# Designing a nanobody against a Mesorhizobium nucleoside triphosphate hydrolase

The target is a nucleoside triphosphate hydrolase from an unclassified Mesorhizobium. The site centres on its N-terminal helix and takes in a second helix and nearby strands and loops.

Target sequence: MSEIATIAAAIFKRAGKAQRCLIAIAGPPGAGKSTLAAALRDLLPEGTAEVVQMGGFHYDDVVLNRRSLRARKGAPETFDFAGFEILLKRIKAGEPDVAIPIFDRNMELSRSAAAVISSDIKFVLIEGNYLLLDEEPWARLGGLFDFSIFVDPDRADLEQRLLSRWHEHGKSDDDARAWVASNDIPNVERVVARRRAADLTIGNRS

Starting binder, a 114-residue nanobody: QVQLQESGGGLVQAGGSLRLSCAASGSIVADDVTGWYRQAPGKQREFVAISFGDLAAYAGSVKGRFTISRDNAKNTVYLQMNSLEPEDTAVYYCNVFEDLRNYWGQGTQVTVSA

Backbone model:
């Protein structure tokens, strides 16, 4: 509770009198970025904040299968970076009524034009695994964010959350451990090791 | 060192109102995020409200009933508390947030009787 208010205070100070403030909420998969983004949106003044999900730019399975990348779904290369970068540039430039996608977890796909960033939105909360990744093409995002947060939970907590997620999706214990070790953990390590410094780093000790 | 002094607490019946004041040293209120937190007996300190310029954010339990405001000329922050409930009973602390650090006053007791 007090941590979320501290984050909001930092955002208020950075935004100042600006008409719009783009806030990056980055961190490895399973870190709690979506929960933090939603909590910040709900805390910020009503009607002034909206969430933009990097997950909404995931390539569809049809594309991933044709590129033999489905086994790596969630890796940096499985997202439509060019579309995401252009969307963020339109938002930063103040273009009216920018439509944004979401990732629908129940359908396991992206839904286009699922929300709109109107001119009334001052606080644009962008959450995604690779927002601060210091690798091309993701490094190109560096100039777009006015404030950046990195969510850095304890490694053991991350691993447990990732295993639990795959059990819920029907994997056996052996299959879940193999997937986490071969796919999820390398992505976690890539994000942690190859990130730009954030304005605020949040440790997960609660 | 930032100096903060709260006042305006007291005993009030449910449904009543109180206005808390927080006097700050220097010109801190104009240039920093300011706020209010509270701590009930046996509980952790919890967020109530923050403001910077014309922006304000409130805890869900007080939204619509409490209003944070400021007088930059007097370097003072206010918390107007309306429709008070027994659950609002706590020590209320003034807060200044600067450079990712929190500075606190001594607190003022608010007691809301049924």
């Amino acid at each position: 509770m007090s941590e979320i208010a501290t984050i909001a205070a930092a955002i208020f100070k950075r935004a100042g009198k600006a008409q719009r403030c783009l806030i990056a909420i980055a961190g490895p998969p399973g870190a709690g970025k979506s929960t933090l983004a939603a909590a910040l949106r709900d805390l910020l003044p009503e009607g002034t904040a909206e969430v933009v999900q990097m997950g909404g730019f995931h390539y569809d399975d049809v594309v991933l299968n044709r590129r033999s990348l489905r086994a790596r779904k969630g890796a940096p290369e499985t997202f439509d970076f060019a579309g995401f970068e252009i969307l963020l540039k339109r938002i930063k430039a103040g273009e009216p009524d920018v439509a944004i996608p979401i990732f629908d977890r129940n359908m396991e796909l992206s839904r286009s034009a699922a929300a709109v960033i109107s001119s009334d939105i001052k606080f644009v909360l962008i959450e995604g695994n690779y927002l601060l990744l210091d690798e091309e093409p993701w490094a190109r995002l560096g100039g777009l964010f006015d404030f950046s947060i990195f969510v850095d939970p304890d490694r053991a907590d991350l691993e447990q959350r990732l295993l639990s997620r795959w059990h819920e999706h029907g994997k056996s214990d052996d299959d879940a451990r193999a997937w986490v070790a071969s796919n999820d953990i390398p992505n976690v390590e890539r994000v942690v090791a190859r990130r730009r410094a954030a304005d605020l780093t949040i440790g997960n000790r609660s | 060192q930032v100096q903060l002094q709260e006042s305006g607490g007291g005993l009030v019946q449910a449904g009543g109102s109180l206005r808390l004041s927080c006097a700050a040293s220097g010109s801190i209120v104009a240039d920093d995020v300011t706020g209010w937190y509270r701590q009930a007996p046996g509980k952790q300190r919890e967020f109530v409200a923050i403001s910077f310029g014309d922006l304000a954010a409130y805890a869900g339990s007080v939204k619509g009933r409490f209003t944070i405001s400021r007088d930059n000329a007097k370097n003072t922050v206010y918390l107007q508390m309306n429709s008070l409930e027994p659950e609002d009973t706590a020590v209320y602390y003034c807060n200044v947030f600067e450079d990712l650090r929190n500075y606190w006053g001594q607190g003022t007791q608010v007691t809301v009787s049924a």

All structures and binding outcomes here are computed predictions rather than measurements. Numbering is sequential along each chain and follows no antibody scheme. Replacements are always in the binder, whose variable loops are CDR1, CDR2 and CDR3.

## A57L + D99E

Problem: Ala57 in CDR2 rests against target Phe12 and Leu43, while Asp99 in CDR3 grazes target Lys13. After A57L + D99E, is the binder predicted to attach better?

Solution: No, less well, so the starting design stays. No reliable binding pose emerges. Leucine may crowd a space suited to alanine, though neither replacement is tested alone.

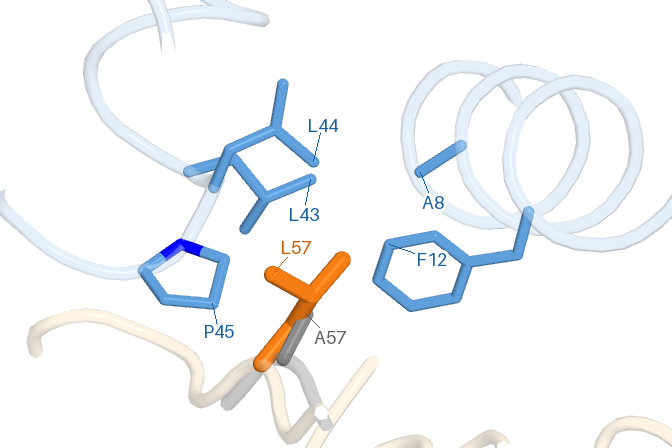
A57L, with the old side chain gray, the new one orange, and target residues including Phe12 and Leu43 blue. These views use one predicted model apiece and draw its polar contacts as dashes; the text goes by what most predictions agree on, which may be fewer bonds.

## V33D + F52K

Problem: Val33 in CDR1 touches target Ala9, and Phe52 in CDR2 lies against target Phe12 and Lys13. Is V33D + F52K a predicted improvement?

Solution: No, a step backward, and the binder's placement is uncertain. Both replacements put charges into largely nonpolar contacts, where shedding water is probably costly.

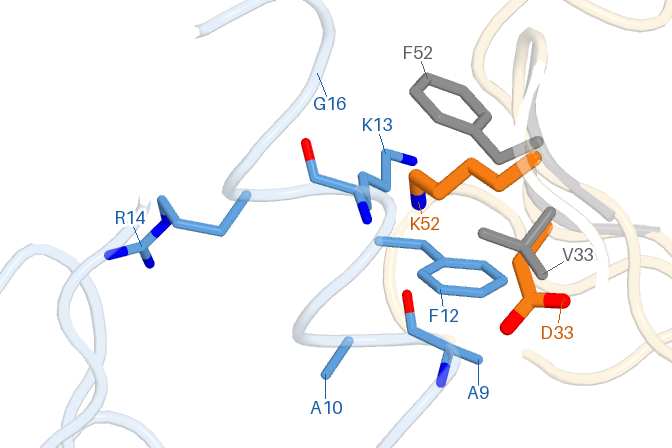
V33D + F52K laid onto the earlier pose, near target Ala9, Phe12 and Lys13.

## A30E + L100F

Problem: Ala30 in CDR1 has no lasting contact with the target, and Leu100 in CDR3 meets target Leu200. In which direction does A30E + L100F push predicted binding?

Solution: Sharply upward, and both replacements are carried forward. The binder's Phe100 keeps target Leu200 and adds target Ala10, while its Glu30 stays unengaged. The larger ring plausibly helps by bridging helix and strand, although a contribution from glutamate cannot be excluded.

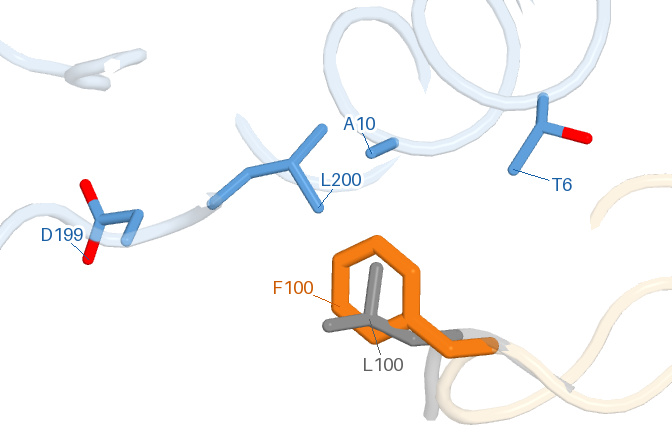
L100F beside target Thr6, Ala10 and Leu200.

## D31W + D32P

Problem: In CDR1, Asp31 makes a backbone hydrogen bond to target Lys13, and Asp32 forms a salt bridge with the same lysine. Should D31W + D32P bind worse than the best design so far?

Solution: Yes, it is predicted to be far worse, with no dependable pose. Proline removes the lysine's charged partner and may distort the neighbouring backbone. Tryptophan's bulk could also interfere.

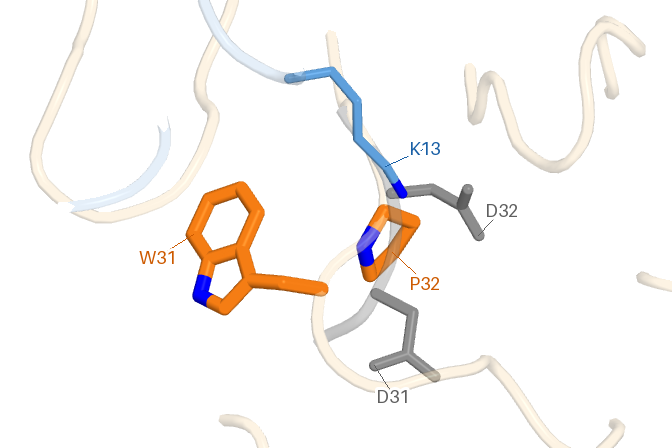
D31W + D32P laid onto the earlier pose, near target Lys13.

## L55S + N102F

Problem: Leu55 in CDR2 nestles against target Phe12, Lys122 and Phe123, and Asn102 in CDR3 touches target Met1. Would L55S + N102F disrupt binding?

Solution: Yes, predicted binding is badly disrupted, and the new contacts cannot be trusted. Small, polar serine probably leaves the target's aromatic patch uncovered, but the phenylalanine's part is unknown.

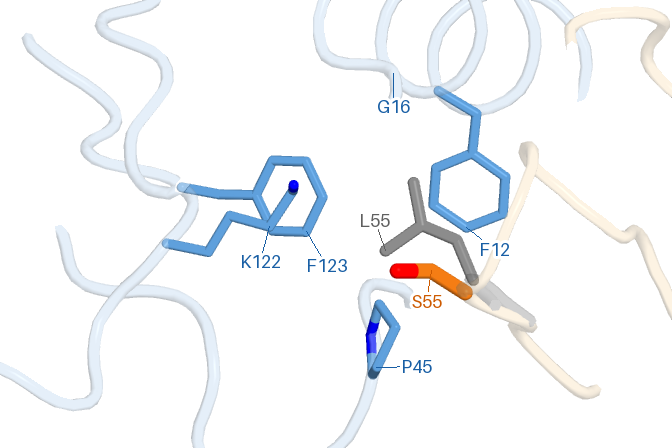
L55S laid onto the earlier pose, near target Phe12, Lys122 and Phe123.

## L55I + F100G

Problem: The binder's Leu55 covers target Phe12, Lys122 and Phe123, and its Phe100 spans target Ala10 and Leu200. Is L55I + F100G likely to strengthen binding?

Solution: No, it is expected to weaken it greatly. No convincing complex forms. Glycine deletes the bridging ring, and isoleucine branches closer to the backbone than leucine, so either could spoil the fit.

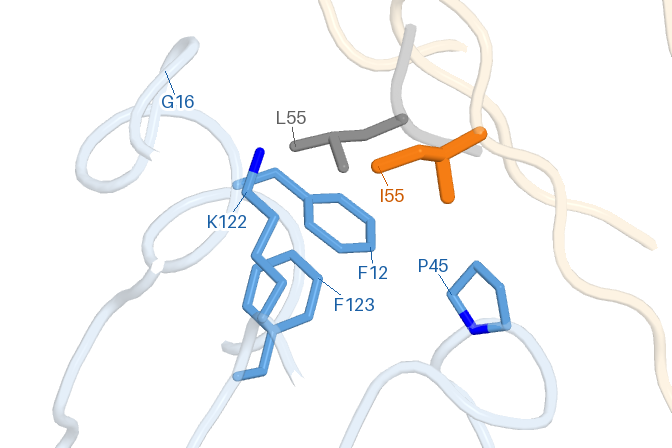
L55I beside target Phe12, Lys122 and Phe123.

## I50V + F52L

Problem: In CDR2, Ile50 sits on target Ala8, Ala9 and Phe12, and the binder's Phe52 meets target Phe12 and Lys13. After I50V + F52L, is the binder predicted to attach better?

Solution: No, far less well, and its position is unresolved. Both side chains stay hydrophobic but shrink, which suggests that size and shape matter around target Phe12.

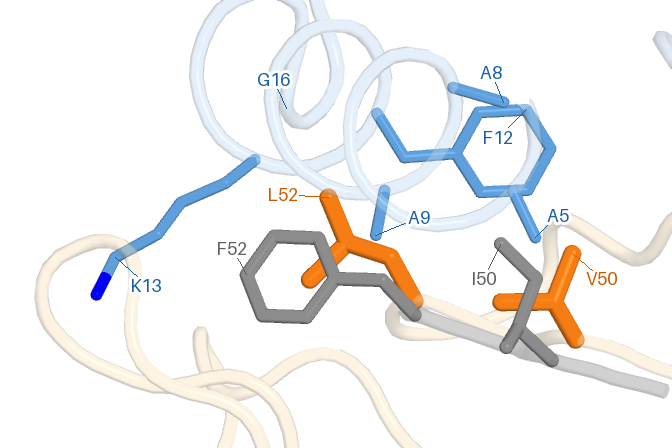
I50V + F52L beside target Ala8, Ala9, Phe12 and Lys13.

## F52L + L55W

Problem: The binder's Phe52 touches target Phe12 and Lys13, and its Leu55 touches target Phe12, Lys122 and Phe123. Is F52L + L55W predicted to improve on the best design so far?

Solution: No, it is a large step backward, without a trustworthy pose. A ring at binder position 55 apparently cannot make up for one lost at 52, and tryptophan may itself be too large.

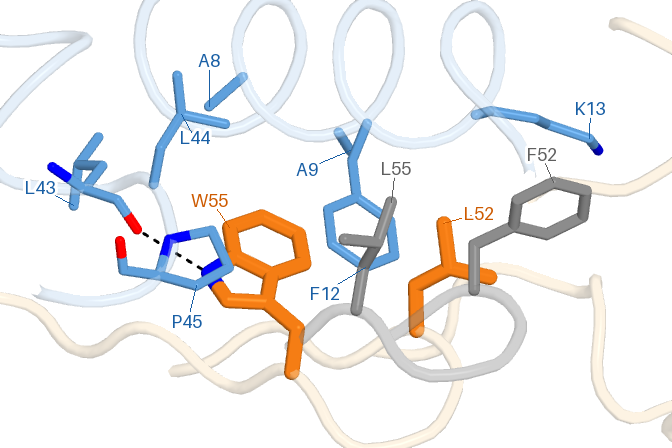
F52L + L55W beside target Phe12, Lys13 and Leu43.

## D32I + Y58V

Problem: The binder's Asp32 pairs with target Lys13, and Tyr58 in CDR2 brushes target Leu43. In which direction does D32I + Y58V push predicted binding?

Solution: Steeply downward. The binder's Ile32 makes no stable contact, and its Asp31 loses the backbone hydrogen bond to target Lys13. Its Val58 still brushes target Leu43. Losing the polar hold on the lysine is the likelier cause, though the replacements are not separated.

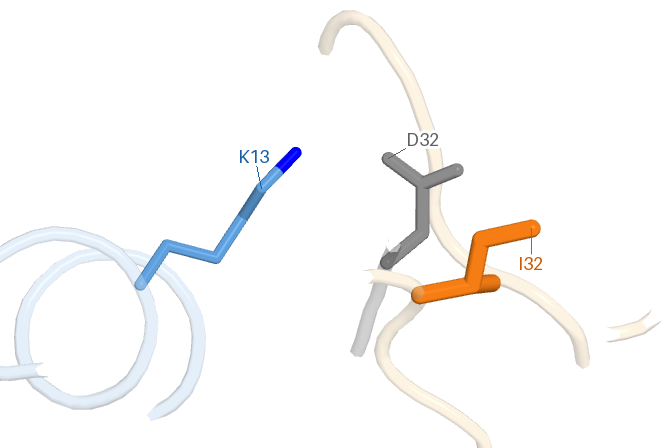
D32I beside target Lys13.

## V33I + A57L

Problem: The binder's Val33 meets target Ala9, and its Ala57 meets target Phe12 and Leu43. Should V33I + A57L bind worse than the best design so far?

Solution: Yes, far worse by prediction, and no clear pose results. Both replacements enlarge side chains already in contact, so they may hold the surfaces apart.

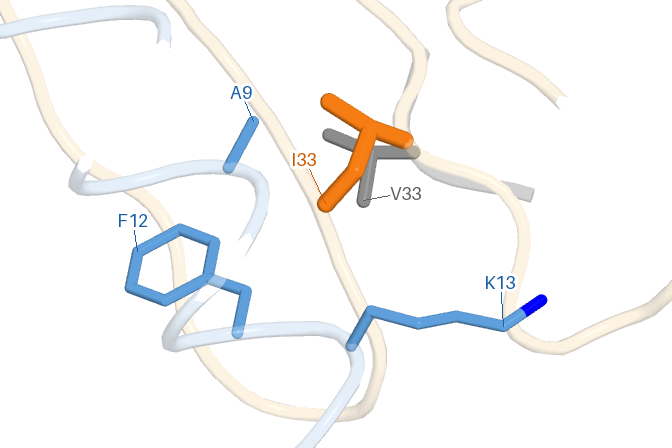
V33I laid onto the earlier pose, near target Ala9, Phe12 and Lys13.

## F52K + N102D

Problem: The binder's Phe52 leans on target Phe12 and Lys13, and its Asn102 on target Met1. Would F52K + N102D disrupt binding?

Solution: Yes, modelled binding suffers severely, leaving the arrangement in doubt. Lysine gives up the ring and brings positive charge near target Lys13, a plausible liability in both designs containing it. Aspartate may also suit the target's methionine poorly.

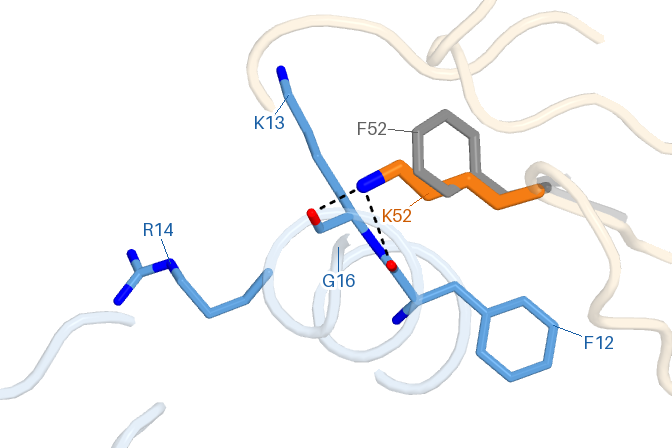
F52K beside target Phe12, Lys13 and Arg14.

## A56N

Problem: Ala56 in CDR2 only skims target Phe12 and Pro45. Is A56N likely to strengthen binding?

Solution: No, it is predicted to weaken it greatly, and the binder finds no reliable placement. Such light contacts do not explain the loss. Perhaps asparagine lacks room or alters the loop's shape.

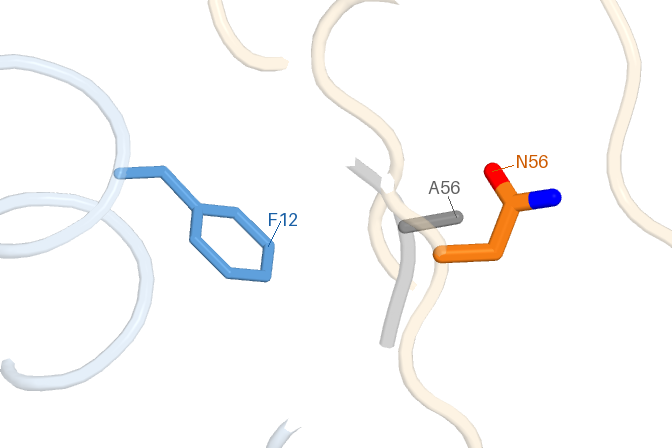
A56N beside target Phe12.

## Y58W

Problem: The binder's Tyr58 makes only glancing contact with target Leu43. After Y58W, is the binder predicted to attach better?

Solution: No, much less well, with an uncertain pose. The contacts offer no clear explanation, though the larger ring might disturb CDR2 itself.

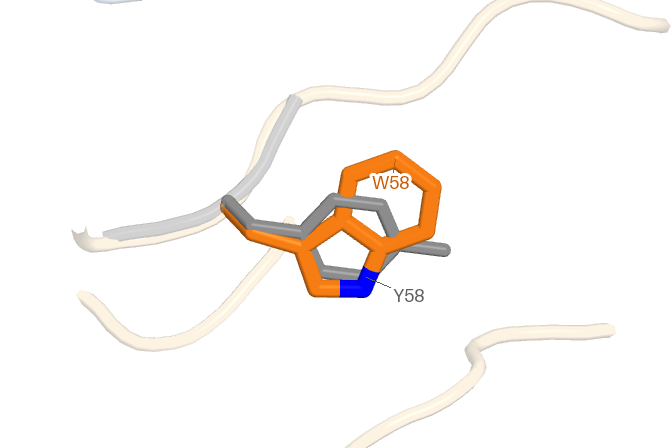
Y58W, with no target residue close enough to be drawn.

## F52Y

Problem: The binder's Phe52 lies against target Phe12 and Lys13. Is F52Y predicted to improve on the best design so far?

Solution: Yes, it is an improvement and is kept. The binder's Tyr52 retains both contacts and reaches target Gly16, while its Phe100 gains target Phe147. Tyrosine preserves the ring that lysine and leucine lack, and its hydroxyl probably extends the fit past the helix's end.

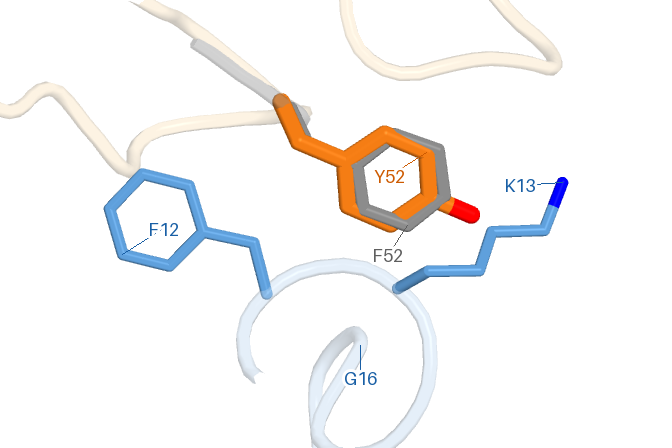
F52Y beside target Phe12, Lys13 and Gly16.

## I50D + L55T

Problem: The binder's Ile50 covers target Ala8, Ala9 and Phe12, and its Leu55 covers target Phe12, Lys122 and Phe123. In which direction does I50D + L55T push predicted binding?

Solution: Far downward, with no credible pose. Aspartate puts a charge against a nonpolar surface, and threonine is smaller and more polar than leucine. Either probably undermines the packing around target Phe12.

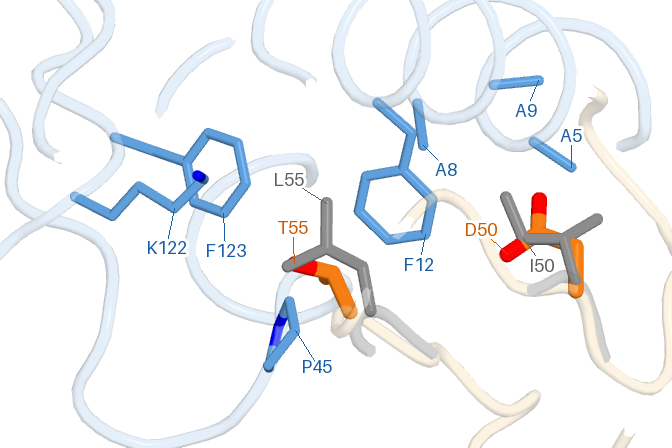
I50D + L55T laid onto the earlier pose, near target Ala8, Ala9, Phe12 and Phe123.

## R101V + N102Y

Problem: In CDR3, Arg101 has no persistent target contact, and Asn102 now just grazes target Thr6. Should R101V + N102Y bind worse than the best design so far?

Solution: No, it is expected to bind better, and both replacements are kept. The binder's Tyr102 rests on target Met1 and hydrogen-bonds to target Thr6, which the binder's Phe100 now touches too. Its Val101 stays unengaged. Tyrosine's ring and hydroxyl offer a likely explanation, but removing arginine may also contribute.

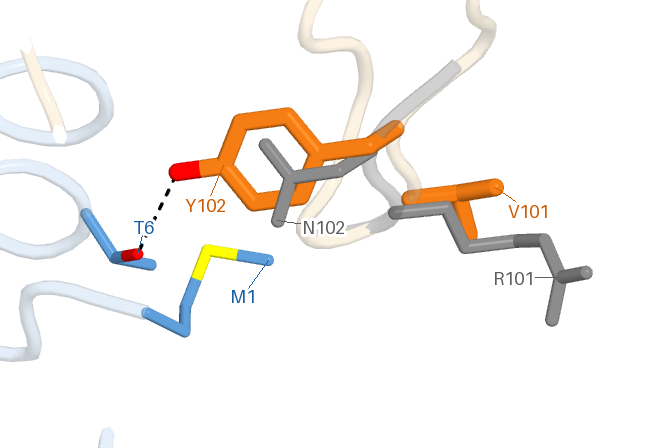
R101V + N102Y with target Met1 and Thr6.

## V33I

Problem: The binder's Val33 now touches target Ala9 and Lys13. Would V33I alone disrupt binding?

Solution: Yes, predicted binding falls sharply, so valine stays. Isoleucine keeps both contacts, but the binder's Asp32 loses its salt bridge to target Lys13, and its Phe97 and Phe100 both lose target Ala10. One extra carbon seems enough to shift the binder on the helix.

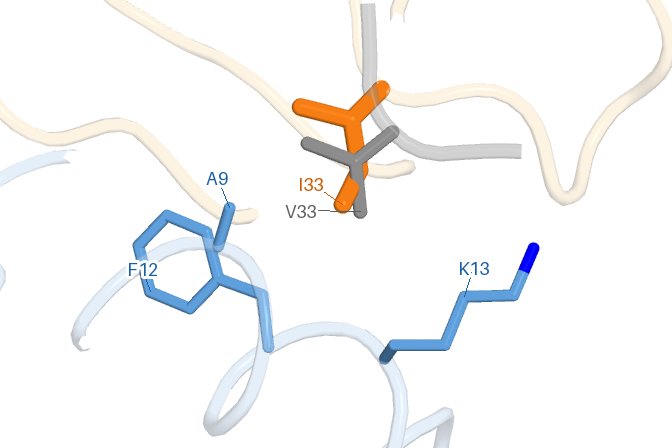
V33I beside target Ala9, Phe12 and Lys13.

## A30E + F52Y + L100F + R101V + N102Y

The best design overall carries these five replacements. It is predicted to bind far better than the start, and its interface is modelled with confidence.

Final sequence: QVQLQESGGGLVQAGGSLRLSCAASGSIVEDDVTGWYRQAPGKQREFVAISYGDLAAYAGSVKGRFTISRDNAKNTVYLQMNSLEPEDTAVYYCNVFEDFVYYWGQGTQVTVSA

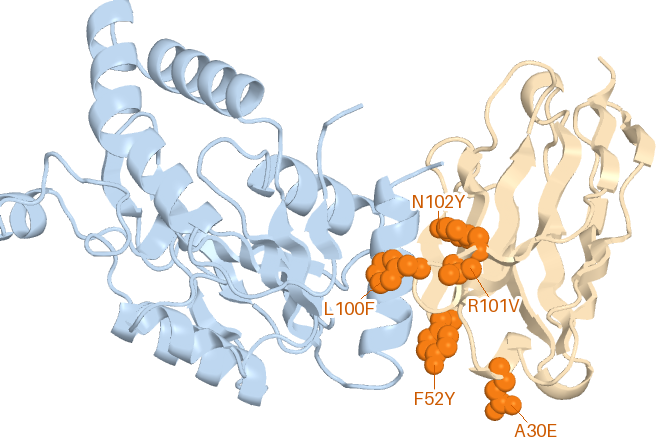
The whole final complex, with the target pale blue, the binder pale orange, and side chains that differ from the start as orange spheres.

## What does this target want from a binder?

The predictions favor a close hydrophobic fit along the target's first helix. Binder residues Ile50, Tyr52, Leu55 and Ala57 surround target Phe12, suggesting a need for sizeable aliphatic side chains at 50 and 55, an aromatic ring at 52 and a small residue at 57. In the binder's framework, Phe47 adds contact with target Ala5 and Leu43, and Tyr37 with target Met1.

They also favor aromatic rings in CDR3. The binder's Phe97 lies along the helix, its Phe100 links the helix to target Phe147 and Leu200, and its Tyr102 engages target Met1 and Thr6. In CDR1, the favored arrangement holds target Lys13 through the negative charge of Asp32 and a backbone hydrogen bond from Asp31.

The predictions argue most directly against isoleucine at binder position 33, asparagine at 56 and tryptophan at 58, each a larger residue tested alone. Paired replacements suggest, less certainly, avoiding charges at 33, 50 and 52, smaller side chains at 50, 52, 55 and 100, extra bulk at 57, and loss of the aspartate at 32.